# Mutating a minibinder against a type I restriction endonuclease

The target was a type I restriction endonuclease from Gammaproteobacteria, possibly just one domain of it. Its binding site combined an accessible β-strand edge, hydrophobic surfaces on helices and strands, and several charged side chains.

Target sequence: MLGINENTIEQSAIATMQSLGWDYAYGKTILLGCQNEWRERTGEVILKPLLAAAIAKLNPNLPAAEVENVVAMVCRADTGDLAERNRGAYEWLRNGVPYRYQAQGEQKFEVVRLVDFGVPAHNDFRIVNQLDIGGKKGNRIPVLIAFFNGLPVGVFERKYSRKENAYSGKA

Starting 78-residue minibinder: QEVVDEDELKDPFDEIDEIPSKSGFGHGLQLKISEDGKLIFYAPVYSKKEKKIKLLRYVASSPAEMLENVKNIPYDIN

This is the structural model for those sequences.
Amino acid sequence: MLGINENTIEQSAIATMQSLGWDYAYGKTILLGCQNEWRERTGEVILKPLLAAAIAKLNPNLPAAEVENVVAMVCRADTGDLAERNRGAYEWLRNGVPYRYQAQGEQKFEVVRLVDFGVPAHNDFRIVNQLDIGGKKGNRIPVLIAFFNGLPVGVFERKYSRKENAYSGKA
Amino acid sequence: QEVVDEDELKDPFDEIDEIPSKSGFGHGLQLKISEDGKLIFYAPVYSKKEKKIKLLRYVASSPAEMLENVKNIPYDIN
């Protein structure tokens, strides 16, 4: 068998994910001034315009300013260890974000939905390659990131396990 | 539901420090493609009995099926 470089494996994974029904975007085009203006600067991982569009669509009574505030809440760094942050993210993904705001002189309360579990076709399901994600130690570029409505939900491994020949093959 | 040990898989987002917008999924799902072209993903869950992270293996043939699976990932297992 001829050797397969990492770029060929990446393109094969993209094609497979698209055949399963995922949309695609090239990560280097995800920036203001580029083809997909879903980030204001490199290093951001949440695709805020996609998330905002989903929130507005799923929560039609929520005023536009409040949609922006909820996006900011989702993007704020959490405290706690990784397991606690992950649990909080799953709570919001599944149950929505509890949100209080003032409108028309009244305090309002809504549970703001981020994902449409009832009608999956209403969501944006997208994979993105070559998205540079910043950190104080430099940028990281995962091979592929999967998104629900601009929320990162998973990543394809850059490297295989040291036991690649022991892959189960169960599917 | 198949459960596998975590020590062979790593959290792909664990290497991404200092991200300004870490309030989302800070601990992402590891994704793979099966030999027959399906999406495989591993969800980290805490085992109360073993007091460590274990991985639950899911298979999805569509993004909608992945969404349904994600909806049902438990926080903890025994």

All structures and effects were computed, with nothing measured in a lab. Each step mutated the binder and was compared with the parent, meaning the best design up to that point.

## Step 1: I33N and K71E

Swapping in I33N and K71E was predicted to leave a weaker binder. In binder strand 1, I33 had rested against target T16, M17 and F156, whereas asparagine only grazed A13 and F156. In helix 2, E71 kept target F117 but lost a backbone hydrogen bond to R94, and the pose shifted. Lost hydrophobic packing was a plausible cause, though neither mutation was tested alone.

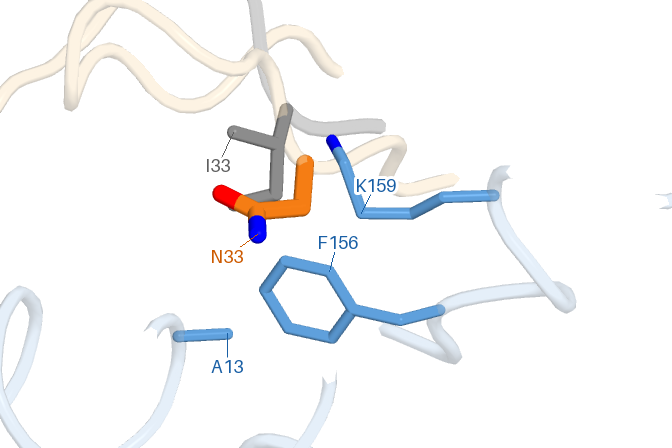
I33N near target A13, F156 and K159, with the old binder overlaid on the new pose (old side chain gray, new orange, target residues blue). Each close-up shows one of several predicted models, with close polar atoms joined by dashes; the text counts only contacts that most of the models share.

## Step 2: P63W

With the binder acquiring P63W, the complex was predicted to be far less stable. This helix 2 position kept target W22 and F125 but lost G21. The binder shifted, and its L29 and L31 lost their backbone hydrogen bonds to target V155. Presumably, making room for the bulky indole disrupted the strand pairing.

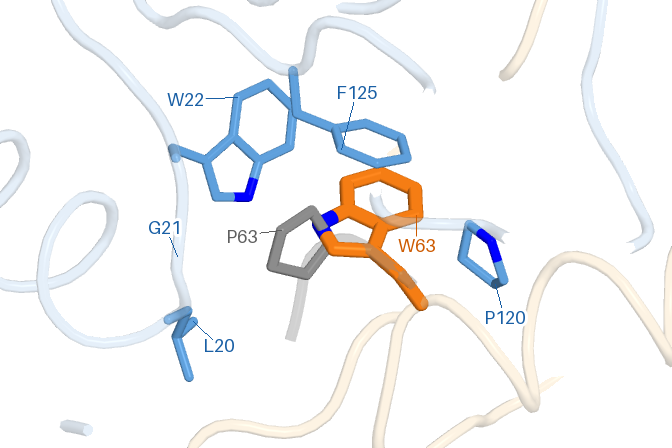
P63W among target L20, G21, W22, P120 and F125.

## Step 3: P63T

For the P63T variant, predicted binding stayed about the same. Threonine touched target F125 and hydrogen-bonded to W22 and the L20 backbone, while contacts elsewhere came and went. A compact side chain apparently fitted here even when polar.

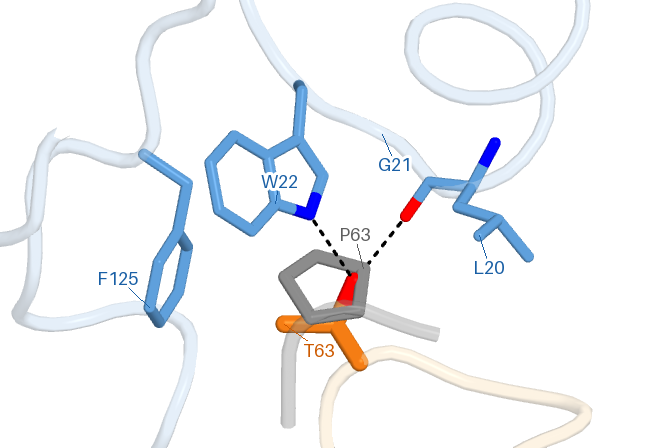
P63T beside target L20, G21, W22 and F125.

## Step 4: H27L

Put simply, H27L made the modelled binder stick more tightly. The loop histidine had touched target L82 and N86. In a shifted pose, leucine nestled against target A89, Y90 and V153, with its backbone hydrogen-bonded to N86. That largely nonpolar patch probably suited leucine better than a polar imidazole. This variant became the parent.

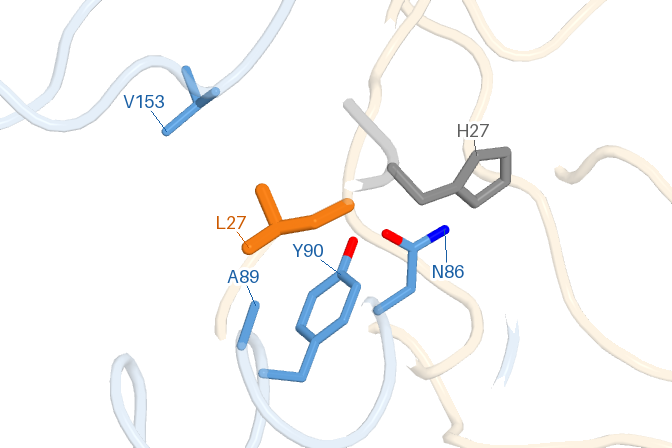
H27L with target N86, A89, Y90 and V153, the old binder overlaid on the new pose.

## Step 5: S23K

Carrying S23K, the modelled complex appeared as stable as the parent's. S23 in binder helix 1 had no consistent partner. The pose moved, but lysine merely brushed target E44, C75, A77 and T79, forming no salt bridge.

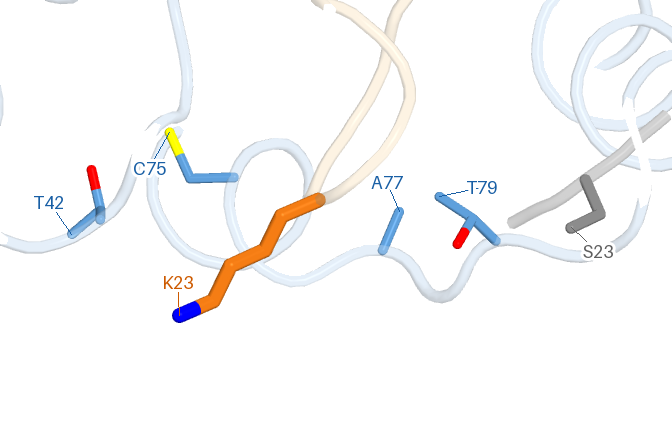
S23K with target T42, C75, A77 and T79, the old binder overlaid on the new pose.

## Step 6: E18D and P63A

Predicted affinity with E18D and P63A showed no real departure from the parent. Neither acid at position 18 in helix 1 engaged the target steadily. Alanine kept target W22 and F125 and made a backbone hydrogen bond with L20, plausibly using the amide hydrogen that proline lacks.

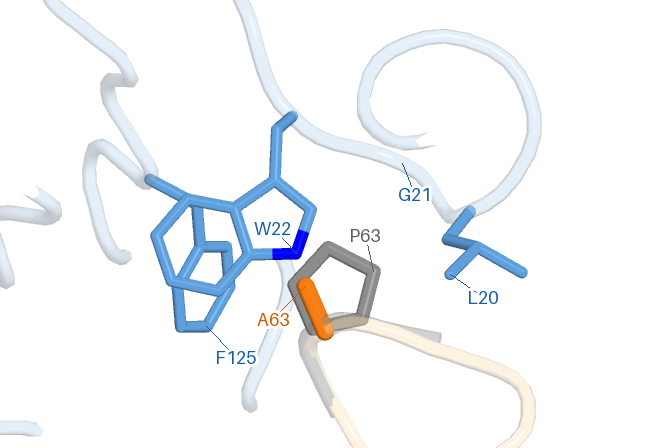
P63A beside target L20, G21, W22 and F125.

## Step 7: E15F

Swapping in E15F was predicted to leave an equally good binder. The helix 1 glutamate had only skimmed target R140, while phenylalanine lay against target P152 and V155. The contacts did not explain why this extra packing brought no gain.

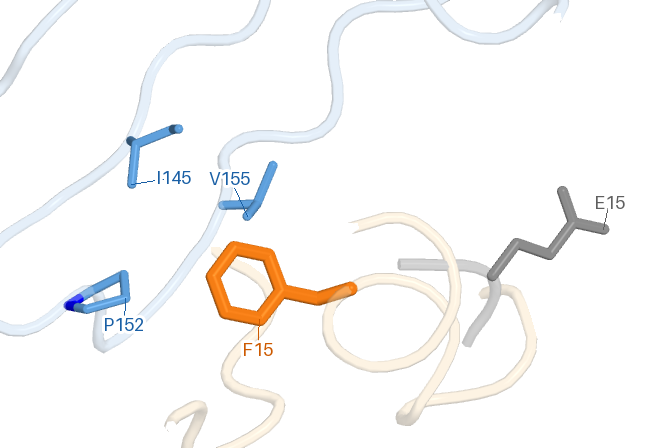
E15F with target I145, P152 and V155, the old binder overlaid on the new pose.

## Step 8: I16L and V70W

Once the binder acquired I16L and V70W, the complex was predicted to be less stable. In helix 1, L16 reached target R140, where isoleucine had lacked a lasting contact. In helix 2, W70 kept target F148 and added Y90, L93 and V153, but lost the backbone hydrogen bond to R94. Tryptophan may have crowded the site, although I16L could also have contributed.

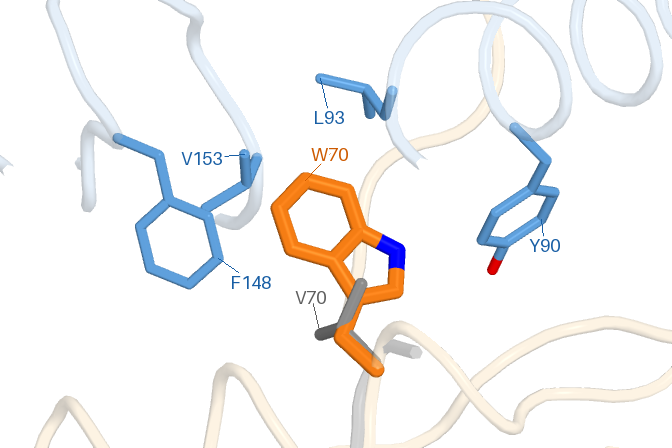
V70W among target Y90, L93, F148 and V153.

## Step 9: P12H, I73Q and Y75R

For the variant with P12H, I73Q and Y75R, predicted binding deteriorated. Position 12 in helix 1 hardly engaged the target either way. In the binder's terminal loop, Q73 lost isoleucine's contact with target Y90 and its backbone hydrogen bond to R94. Binder Y75 had lain across target R87, Y90 and E91; arginine made a salt bridge with E91 but sat near the likewise positive R87. Lost packing and repulsion may have outweighed that bridge.

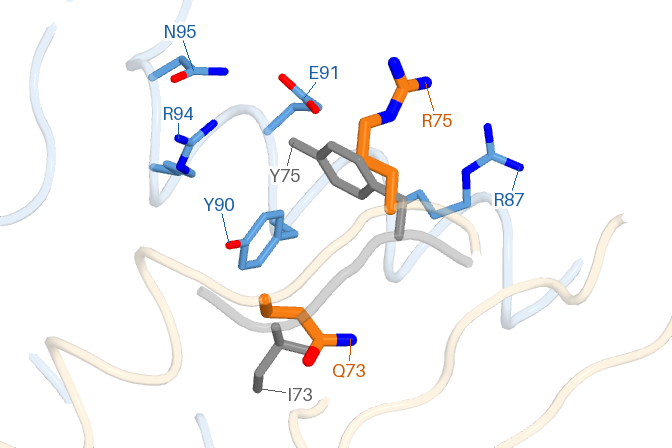
Y75R and I73Q with target R87, Y90, E91, R94 and N95.

## Step 10: P20S and K71E

In short, P20S and K71E left the modelled binder sticking much as before. In helix 1, serine replaced an unengaged proline and hydrogen-bonded to target R85, which also gained a salt bridge with binder D17. E71 retained target F117 and the backbone bond to R94. This pointed toward I33N as the problem in step 1, though opposing effects could have cancelled here.

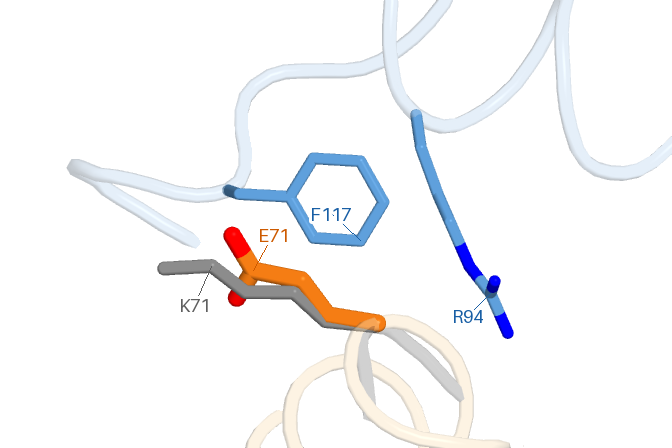
K71E beside target R94 and F117.

## Step 11: E6Y, P20S and Q30L

Carrying E6Y, P20S and Q30L, the modelled complex appeared more stable than the parent's. In helix 1, Y6 grazed target L82, where glutamate had no regular partner, and S20 again bonded to target R85. In strand 1, L30 stayed against target E157 but gave up glutamine's hydrogen bond.

The pose shifted, with binder E15 and D17 gaining salt bridges to target R158 and R85, respectively. Better anchoring of helix 1 may have helped, but no single mutation could be credited. All three were carried forward.

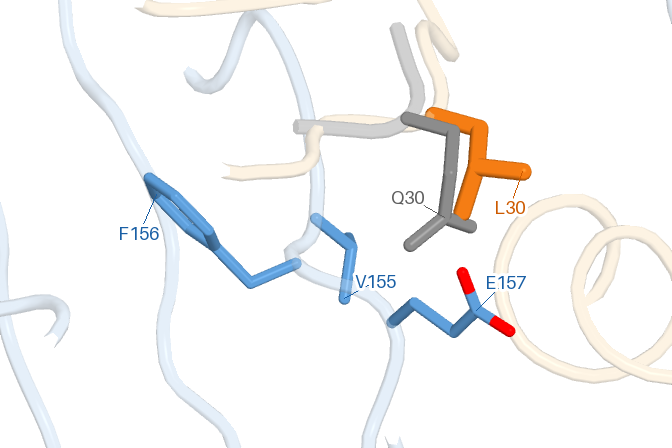
Q30L alongside target V155, F156 and E157.

## Step 12: L31K and K71R

Predicted affinity with L31K and K71R showed a steep decline from the parent. R71 preserved lysine's contacts. In strand 1, K31 still touched target G154 and F156 and added A146, but the backbone hydrogen bonds with target V155 and E157 disappeared. Placing a charge in this nonpolar spot, at the expense of strand pairing, seemed the likelier cause.

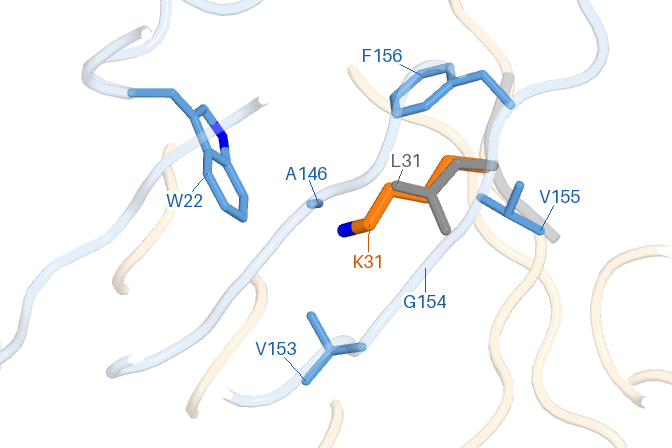
L31K among target W22, A146, V153, G154, V155 and F156.

## Step 13: I16V and L67A

Swapping in I16V and L67A was predicted to give a stronger binder. V16 loosened its contact with target V155, while A67 in helix 2 lost target V115 but kept F117, F125 and F148. Elsewhere, binder Y6 settled onto target L82, and binder P44 gained a backbone hydrogen bond to target Y90. Smaller side chains may have eased the fit, though the local contacts did not explain the gain. Both mutations joined the parent.

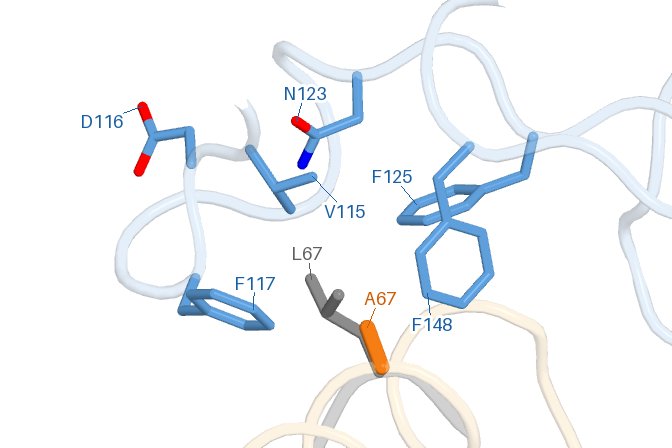
L67A with target V115, D116, F117, N123, F125 and F148.

## Step 14: P63A

With P63A added alone, the complex was expected to be as stable as before. As in step 6, alanine traded contact with target G21 for a backbone hydrogen bond to L20, apparently an even exchange. The parent kept proline.

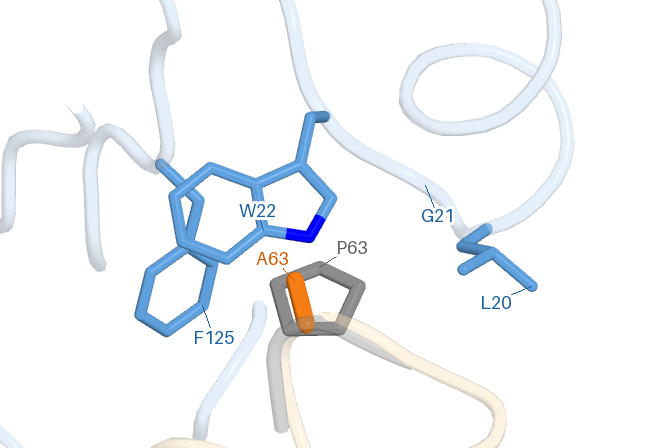
P63A next to target L20, G21, W22 and F125.

## Step 15: V70I

For the V70I variant, predicted binding was essentially unchanged. Isoleucine kept target F148 and restored a backbone hydrogen bond to R94, while binder Y6 lost target L82. One extra carbon seemed tolerable, but the parent kept valine.

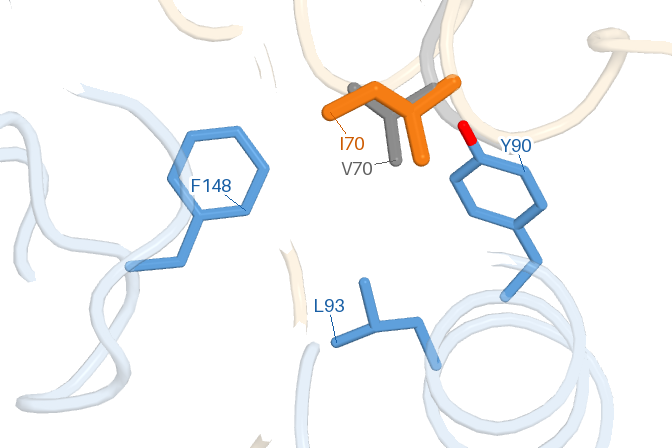
V70I near target Y90, L93 and F148.

## The best design and what the target wanted

The best design came from step 13 and carried E6Y, I16V, P20S, H27L, Q30L and L67A. It was predicted to bind far better than the start, with a confidently modelled interface.

Final sequence: QEVVDYDELKDPFDEVDEISSKSGFGLGLLLKISEDGKLIFYAPVYSKKEKKIKLLRYVASSPAEMAENVKNIPYDIN

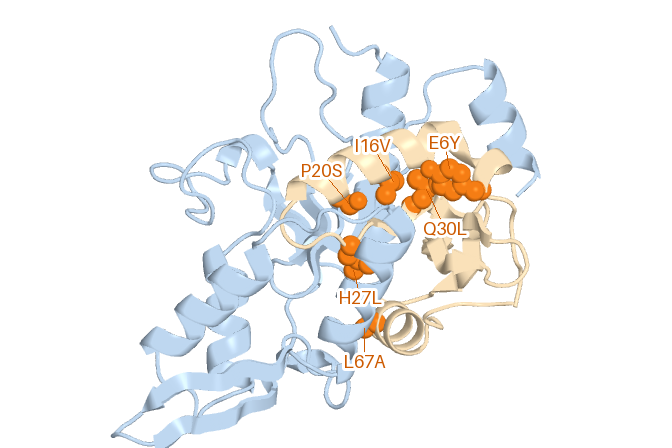
The whole final complex, with the target pale blue, the binder pale orange and side chains differing from the start as orange spheres.

The predictions favored intact backbone pairing of binder L29 and L31 with target V153, V155 and E157, and both large declines involved losing part of it. Around that strand, they favored nonpolar binder side chains: leucine at 27 and, judging from combined mutations, L31, I33, I73 and Y75.

Against target W22, F117, F125 and F148, they favored modestly sized residues in binder helix 2: proline, alanine or threonine at 63, alanine at 67 (tested only with V16), and valine or isoleucine at 70. The best design also met target R85 and R158 with acidic or hydrogen-bonding groups at binder 15, 17 and 20.

The predictions argued against tryptophan at binder 63 and, less cleanly, against lysine at 31, tryptophan at 70, polar replacements at 33 and 73, and a positive charge at 75 beside target R87.